# Tuning a nanobody against a Xanthocytophaga acyl carrier protein

The surface this nanobody covers on its target, an acyl carrier protein from Xanthocytophaga, brings together the N-terminus, a nearby loop and a helix near the C-terminus. It mixes greasy patches with charged side chains. Everything said here about binding, structures and outcomes alike, comes from computational prediction and not from measurement.

Target sequence: MSQILQQLREILKEHFLIQSSVVQPSKTFESDLGMSSLEFTELVVYLEDTYNIQLSDMDLSRVRNVRDLIWCVEQTVK

Starting nanobody: QVQLVESGGGLVQAGASLRLSCAASGSLTDSGYGYVGWYRQAPGKQRELVAAIFLEDGAANYADSVKGRFTISRDRAKNMVYLQMNSLKPEDTAVYYCNFEAFYGDDEEESWGQGTQVTVSS

The predicted pose of the binder on its target:
């Protein structure tokens, strides 16, 4: 799971201008990181491309914070 | 380097409970990103992550197959992580491993225990 966090931080920094230091497992994408639903959808596409996976709408509906997304990716990639 | 030792496995009947323990021989970090995970591997299957506890805030995640039956917890004073397994099923039969991962800037730390066998008979 630590490699997924590192990759997530790189995507957020490069494409969303969010510094890696504020990206912690407990932080929410909307309230803490200030991401819109459109920006979150774009982030998911980057992760799906990076890991060559598809994240279901049901799984994504459960994602609120950074650790939820990392967990979702980990469970899908295996 | 942190060393991990699992204990508490055994042979039980379906419906029983077991508590697995993971003893750490060094300090588990609370800084940055760190977690202790319980993985399991049945014969001929891939190892799967079933539960994790995040050391920063104690939050826990569970695989759907164990949600509601398994509880991961930490005793910080004893440097222990537990997996309480209730309502055990034959499908839970596996070797259970505890795993520690931490992220330190550009470096990563990863440790695995040697595993403990859990066998659930019907």
């Amino acid at each position: 799971m630590s490699q997924i966090l590192q990759q997530l931080r790189e995507i957020l920094k490069e494409h969303f201008l969010i510094q890696s230091s504020v990206v912690q497992p407990s932080k929410t994408f909307e309230s803490d990181l200030g991401m819109s639903s459109l920006e979150f959808t774009e982030l998911v596409v980057y992760l799906e491309d990076t890991y060559n996976i598809q994240l279901s709408d049901m799984d994504l509906s459960r994602v609120r914070n950074v650790r939820d997304l990392i967990w979702c990716v980990e469970q899908t990639v295996k | 380097q942190v060393q991990l030792v699992e204990s508490g496995g055994g042979l039980v009947q379906a419906g029983a409970s077991l508590r697995l323990s993971c003893a750490a021989s060094g300090s588990l970090t609370d800084s940055g990103y760190g977690y202790v995970g319980w993985y399991r591997q049945a014969p001929g299957k891939q190892r799967e992550l079933v539960a994790a506890i995040f050391l920063e805030d104690g939050a826990a995640n569970y695989a759907d197959s164990v949600k509601g039956r398994f509880t991961i917890s930490r005793d910080r004073a004893k440097n222990m992580v537990y997996l309480q397994m209730n309502s055990l099923k034959p499908e839970d039969t596996a070797v259970y491993y505890c795993n520690f991962e931490a992220f330190y800037g550009d470096d990563e730390e990863e440790s695995w225990g040697q595993g403990t066998q859990v066998t659930v008979s019907s």

Residues are numbered sequentially along each chain, not by an antibody scheme. At the start, binder Tyr35, Leu49 and Phe54 gather around target Met1, while CDR3 meets target Ser2 and Gln6. Binder Asp57 and Asp64 form salt bridges with target Arg67 and Arg62, respectively. Each mutant is made from, and compared with, the current lead, which is initially this starting design.

## 1. A102S

A102S in CDR3 is predicted to be advantageous. Ala102 has no steady contact, and serine only grazes target Ser2. The gains appear next door, where binder Phe103 settles against target Pro25 and Ile70 and makes a backbone hydrogen bond to Arg9. This suggests that serine helps indirectly, by influencing how the loop sits. The mutant becomes the current lead.

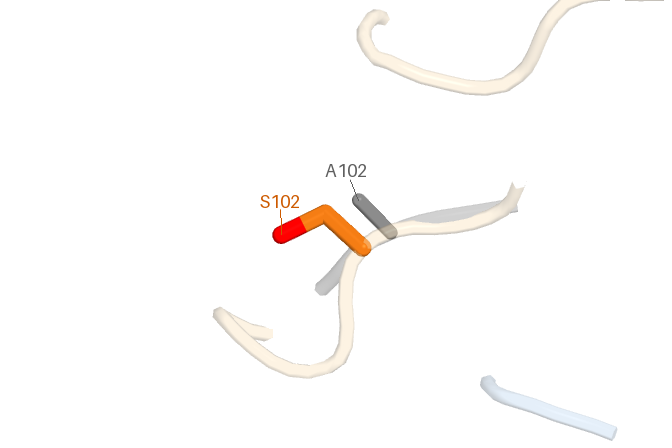
A102S, with the old side chain in gray and the new one in orange; target residues, blue in these close-ups, are too distant to appear here. Here and below, any dashes link polar atoms that lie close in one sampled model; the description keeps to bonds found in a majority of the models.

## 2. Y33L and A59G

With Y33L in CDR1 and A59G in CDR2, predicted affinity increases. Position 33 gives up a faint contact with target Gln24, and position 59 goes from resting against target Arg67 to brushing it. Elsewhere, binder Asn61 gains a hydrogen bond to target Asp68, although binder Leu49 leaves target Met1 and the bond to target Arg9 disappears. Smaller side chains may let the surfaces settle differently, but neither substitution can be credited alone. Both are carried forward.

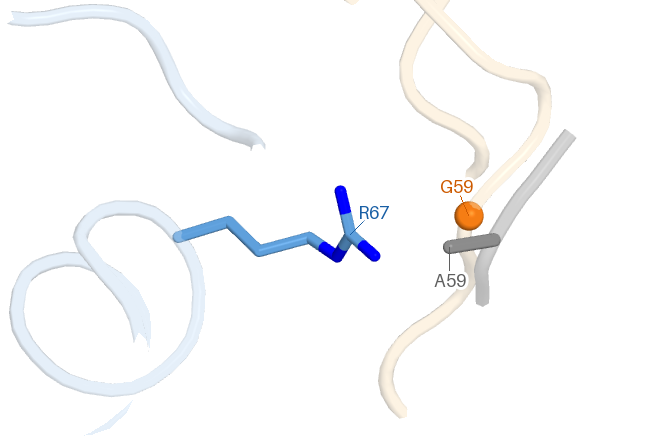
A59G beside target Arg67.

## 3. S102G

S102G is predicted to be severely damaging. In the current lead, Ser102 makes a backbone hydrogen bond to target Ser2, whereas glycine holds no lasting contact. Binder Tyr35 and Phe54 also release target Met1, and new contacts with target Leu5, Ile70 and Glu74 do not compensate. Glycine allows many more backbone conformations, so it may loosen a loop that serine steadies. Ser102 stays.

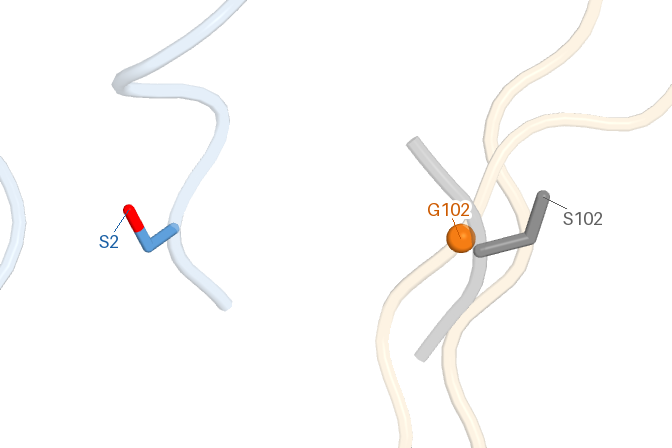
S102G beside target Ser2.

## 4. F54N and S102G

Combining F54N in CDR2 with S102G sharply decreases predicted affinity. The mutant has no reliable modelled placement, so its contacts cannot be read. Phe54 lies against target Met1, Pro25 and Arg67, a surface that a small polar asparagine would probably cover poorly. However, S102G is very costly alone, so the share due to F54N is unknown. Neither is kept.

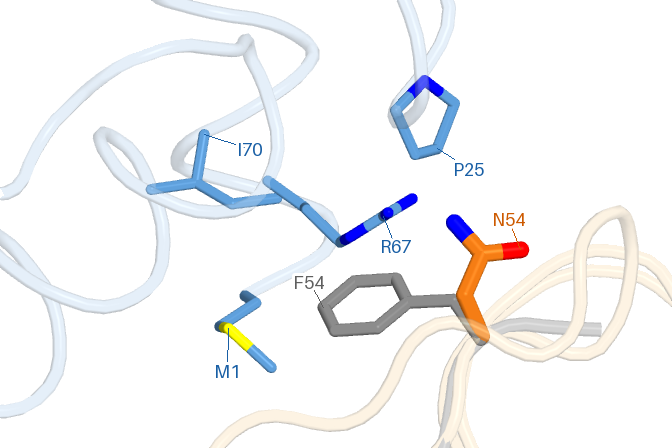
F54N, with the mutant laid onto the earlier design's pose, near target Met1, Pro25, Arg67 and Ile70.

## 5. G58D and F103L

The pairing of G58D in CDR2 and F103L in CDR3 is predicted to be advantageous. Position 58 has no steady contact before or after. Phe103 touches target Ser2, Leu5, Pro25 and Ile70; leucine keeps Leu5 and Ile70 and adds backbone-to-backbone hydrogen bonds with target Leu5 and Gln6.

The nanobody also shifts. Binder Tyr35 and Phe54 leave target Met1, Tyr35 hydrogen-bonds to target Glu74, and both Tyr35 and binder Leu49 lean against that glutamate. A smaller hydrophobic side chain may let the two backbones approach, though this mutant alone cannot separate the substitutions. It becomes the current lead.

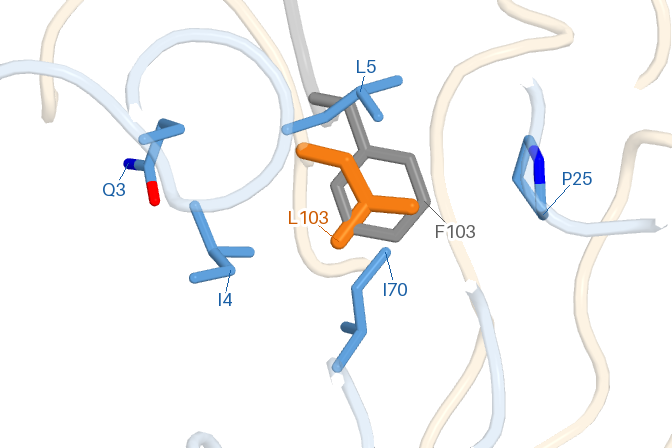
F103L, with the old binder laid onto the new pose, among target Gln3, Ile4, Leu5, Pro25 and Ile70.

## 6. L103F

Predicted affinity decreases when L103F restores the ring. Phenylalanine touches target Ser2 and Leu5 but loses Ile70 and the backbone bonds to Leu5 and Gln6. The salt bridge from binder Glu101 to target Lys78 also breaks. Because Asp58 is still present, this comparison isolates position 103 and supports the idea that leucine fits better here. The current lead keeps Leu103.

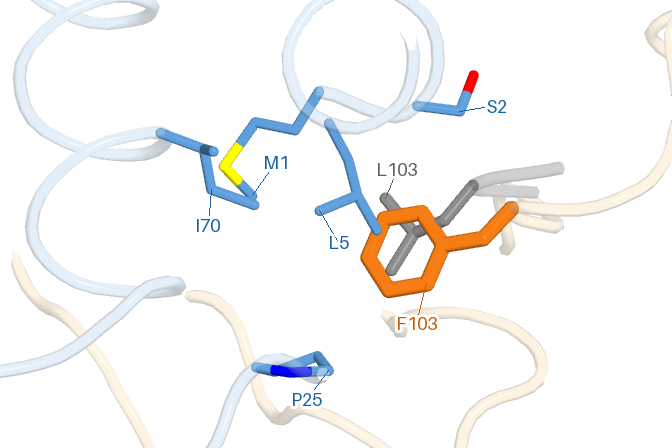
L103F, with the old binder laid onto the new pose, near target Met1, Ser2, Leu5, Pro25 and Ile70.

## 7. Y35F and S102A

Together, Y35F in CDR1 and S102A are predicted to be damaging. Each removes a hydroxyl group. Phe35 still rests against target Glu74 but cannot hydrogen-bond to it, while Ala102 grazes target Gln3 just as serine does. Further along CDR3, binder Tyr104 loses target Leu5, and binder Gly105 and Asp107 lose their backbone bonds to target Gln3 and Met1. Either missing hydroxyl could be responsible, and both substitutions are dropped.

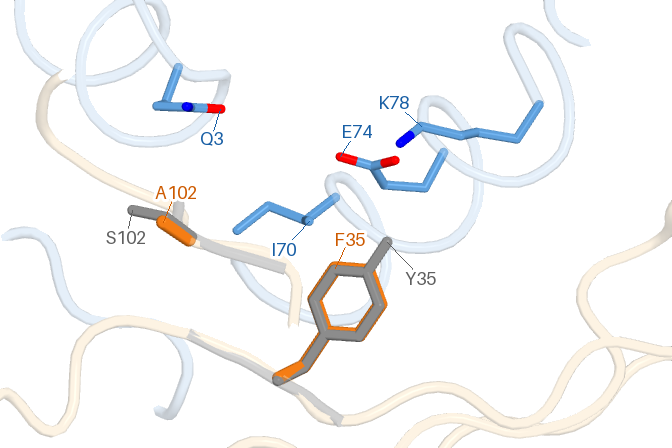
Y35F and S102A with target Gln3, Ile70, Glu74 and Lys78.

## 8. Y35G and Y104G

Y35G with Y104G brings a large decrease in predicted affinity. Gly35 gives up target Glu74 and only skims Met1. In CDR3, Tyr104 covers target Leu5, Gln6 and Arg9, but glycine has no steady partner. The nanobody moves, and although binder Tyr39 picks up a hydrogen bond to target Glu74, the salt bridge to target Lys78 is lost. Removing both rings probably strips away too much contact surface. The current lead stands.

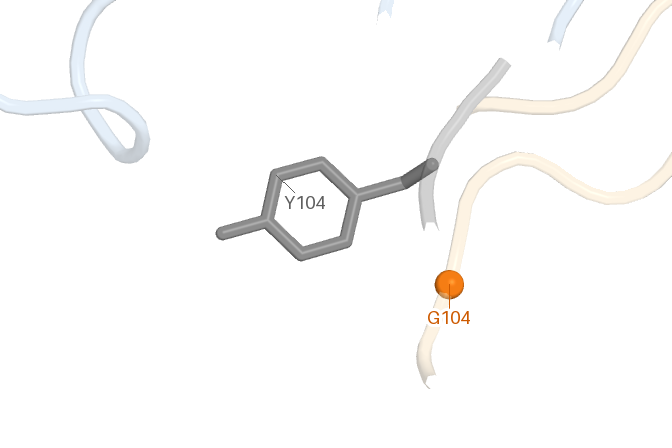
Y104G, with the old binder laid onto the new pose and no target residue close enough to draw.

## 9. F54Y and L103H

The mutant carrying F54Y and L103H is predicted to bind far more weakly. Tyr54 keeps target Arg67 but trades Ile70 for Met1. His103 touches target Ser2 and Leu5, without leucine's backbone bonds or its contact with Ile70. The pose shifts, taking binder Tyr35 and Leu49 off target Glu74. Both substitutions add polarity beside the hydrophobic target Ile70, which may be why both positions leave it. Neither is adopted.

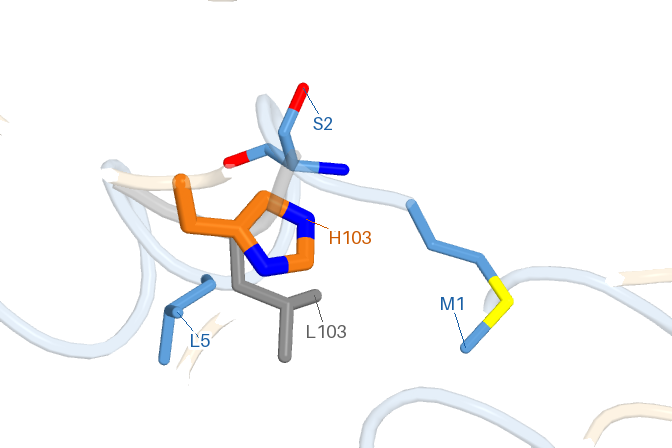
L103H, with the old binder laid onto the new pose, near target Met1, Ser2 and Leu5.

## 10. L33R and D107G

Predicted affinity falls steeply with L33R in CDR1 and D107G in CDR3. Leu33 lightly touches target Leu5 and Arg9, while arginine finds no stable partner. Asp107 lies against target Met1, pairs with its backbone and hydrogen-bonds to target Gln3; glycine does none of this. Binder Glu56 also loses its hold on target Ser26. A released N-terminus is a plausible cause, as is positive charge near target Arg9. The pair is discarded.

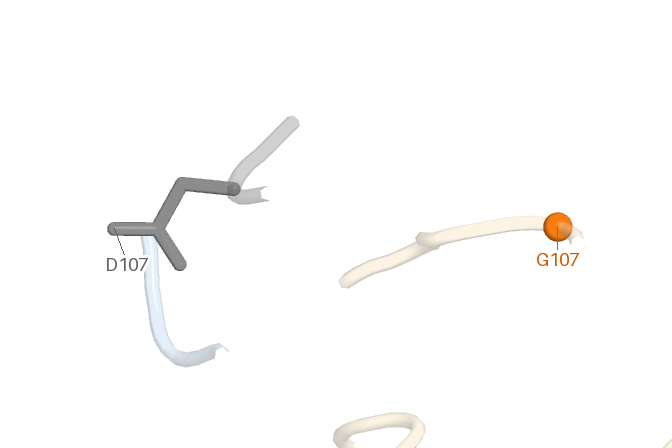
D107G, with the old binder laid onto the new pose and no target residue within drawing range.

## 11. Y35R and G105M

Y35R plus G105M in CDR3 is predicted to be damaging. Arg35 replaces tyrosine's hydrogen bond to target Glu74 with a salt bridge and also touches target Met1. Met105 abandons glycine's backbone bonds to target Gln3 and Gln6 and lies against target Ser20 and Ser21. In the shifted pose, binder Ala52 and Phe54 lose target Trp71 and Ile70, respectively. An attractive charge pair apparently cannot offset the wider rearrangement, and the current lead is retained.

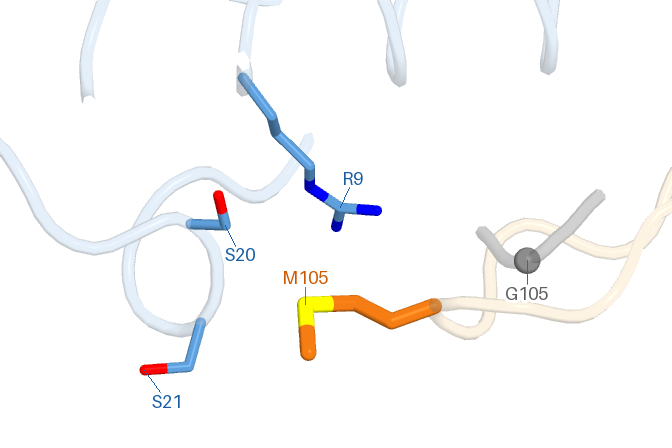
G105M, with the old binder laid onto the new pose, near target Arg9, Ser20 and Ser21.

## 12. G59D

On its own, G59D in CDR2 is predicted to be highly damaging. Gly59 brushes target Arg67, so an acid might seem a natural partner, yet the mutant cannot be placed with confidence and offers no contacts to explain the result. Aspartate may crowd this spot or repel the adjacent binder residues Glu56, Asp57 and Asp58. Glycine remains.

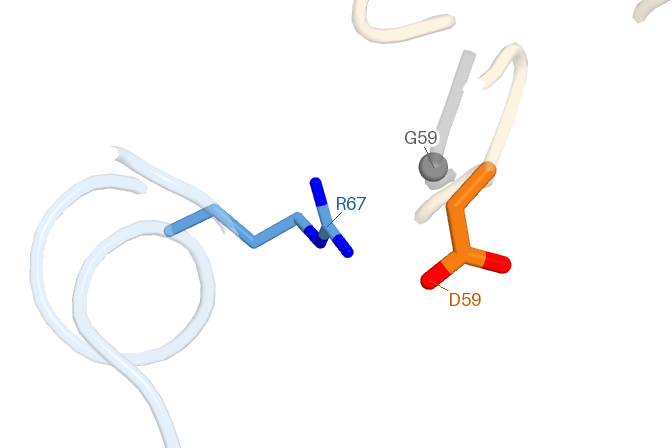
G59D beside target Arg67.

## 13. L103T and Y104L

Introducing L103T and Y104L greatly decreases predicted affinity. Thr103 keeps target Leu5, reaches Pro25 and makes a backbone hydrogen bond to Arg9, but loses Ile70 and the pairing with Leu5 and Gln6. Leu104 merely grazes target Arg9, where tyrosine also covers Leu5 and Gln6. The nanobody shifts, and binder Tyr35 moves from target Glu74 to Met1. These smaller side chains seem unable to hold CDR3 in place, and neither is carried forward.

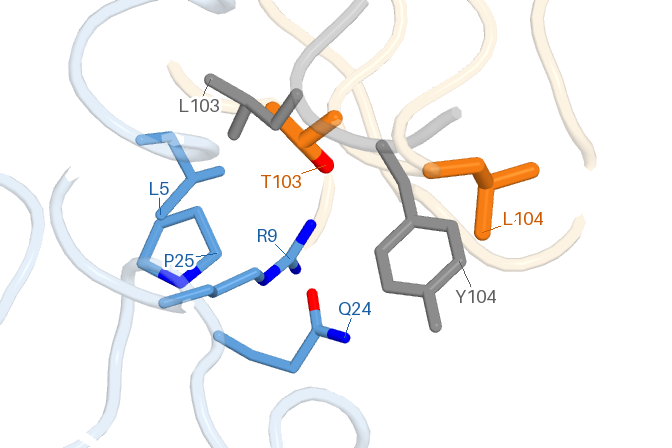
L103T and Y104L, with the old binder laid onto the new pose, near target Leu5, Arg9, Gln24 and Pro25.

## 14. D106L

D106L in CDR3 is predicted to be tolerated, leaving affinity about the same. Aspartate and leucine both make only glancing contact with target Met1, Ser2 and Gln3, which probably explains why such different chemistry matters so little. Binder Asp107 loses some contact with target Met1 and Gln3, at no evident net cost. With nothing gained, the current lead keeps Asp106.

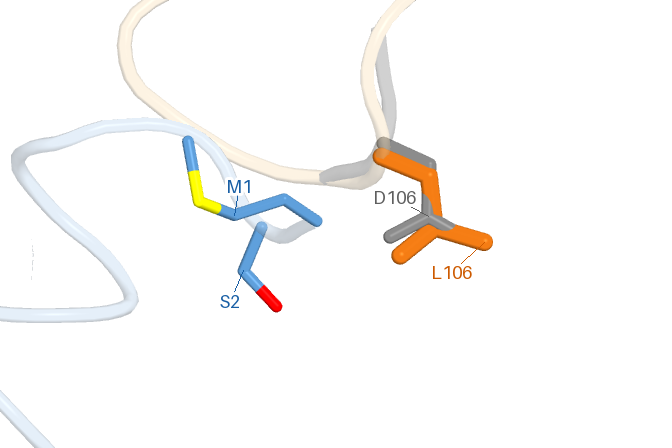
D106L beside target Met1 and Ser2.

## 15. F54I and Y104I

For F54I with Y104I, the predicted loss of affinity is large. Ile54 keeps target Arg67 but exchanges Ile70 for Pro25, and Ile104 holds none of tyrosine's contacts with target Leu5, Gln6 and Arg9. The pose changes, and binder Tyr35 and Leu49 leave target Glu74. Hydrophobicity alone appears insufficient: at one or both positions, the reach and flat face of a ring may matter. Both substitutions are set aside.

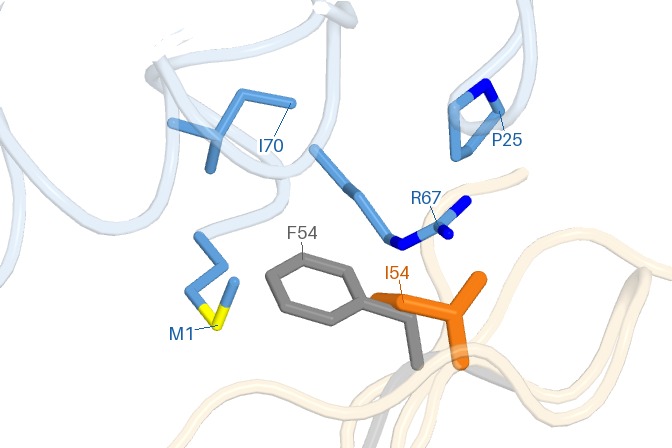
F54I near target Met1, Pro25, Arg67 and Ile70.

## 16. G105A

Predicted affinity decreases with G105A. Alanine rests against target Gln6 but loses glycine's backbone bonds to Gln3 and Gln6. Binder Leu103 also loses its backbone pairing with target Leu5 and Gln6. Methionine at position 105 likewise lacks glycine's bonds, suggesting that even a methyl group hinders the close approach of the chains. Gly105 stays.

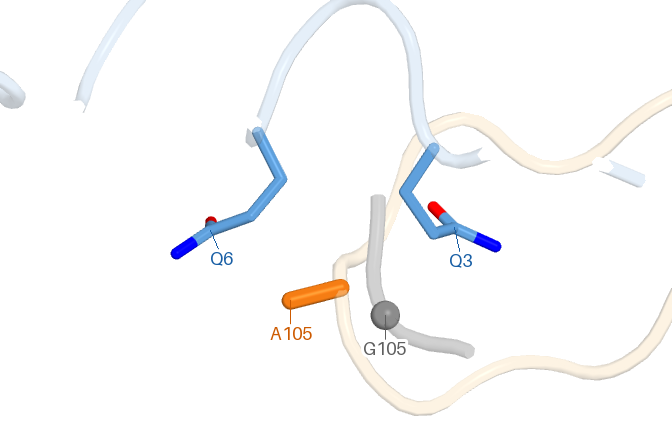
G105A beside target Gln3 and Gln6.

## What this target wants from a binder

The best design overall is mutant 5, which carries Y33L, G58D, A59G, A102S and F103L. Its interface is modelled with confidence, and its predicted affinity is far higher than that of the starting nanobody.

Final nanobody: QVQLVESGGGLVQAGASLRLSCAASGSLTDSGLGYVGWYRQAPGKQRELVAAIFLEDDGANYADSVKGRFTISRDRAKNMVYLQMNSLKPEDTAVYYCNFESLYGDDEEESWGQGTQVTVSS

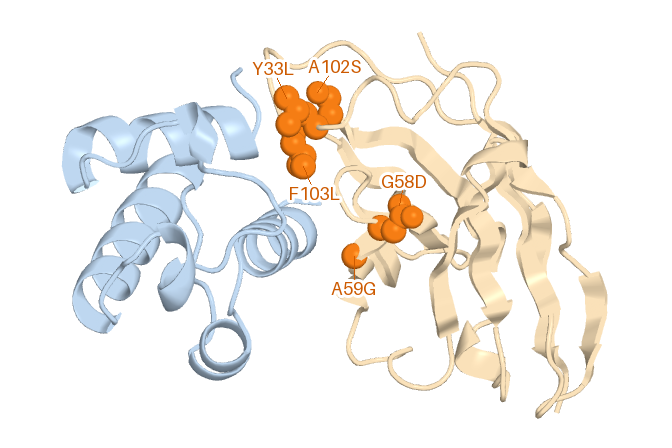
The whole final complex, with the target in pale blue, the binder in pale orange and the side chains that differ from the start as orange spheres.

The predictions favor a CDR3 that pairs its backbone with the target's N-terminal stretch. Binder Leu103 supplies an aliphatic side chain against target Leu5 and Ile70, and Gly105 appears to allow close approach to target Gln3 and Gln6. Serine is preferred at binder position 102, probably for loop shape. Binder Tyr104 covers target Leu5, Gln6 and Arg9, and binder Asp107 holds target Met1 and Gln3. Position 106 accepts either aspartate or leucine.

Outside CDR3, the favored design sets binder Tyr35 against target Glu74 with a hydrogen bond, and binder Phe54 against target Arg67 and Ile70. Support for these residues, as for Tyr104 and Asp107, comes only from paired substitutions. Other modelled contacts are never varied directly: binder Leu49, Ala52 and Asn61 surround target Trp71, binder Glu56 bonds to target Ser26, and binder Asp57, Asp64 and Glu101 pair with target Arg67, Arg62 and Lys78, respectively.

The predictions argue against glycine at binder position 102, phenylalanine in place of Leu103, a side chain at 105 and aspartate at 59. Less directly, they disfavor polar residues at 103 and replacing Tyr35, Phe54 or Tyr104.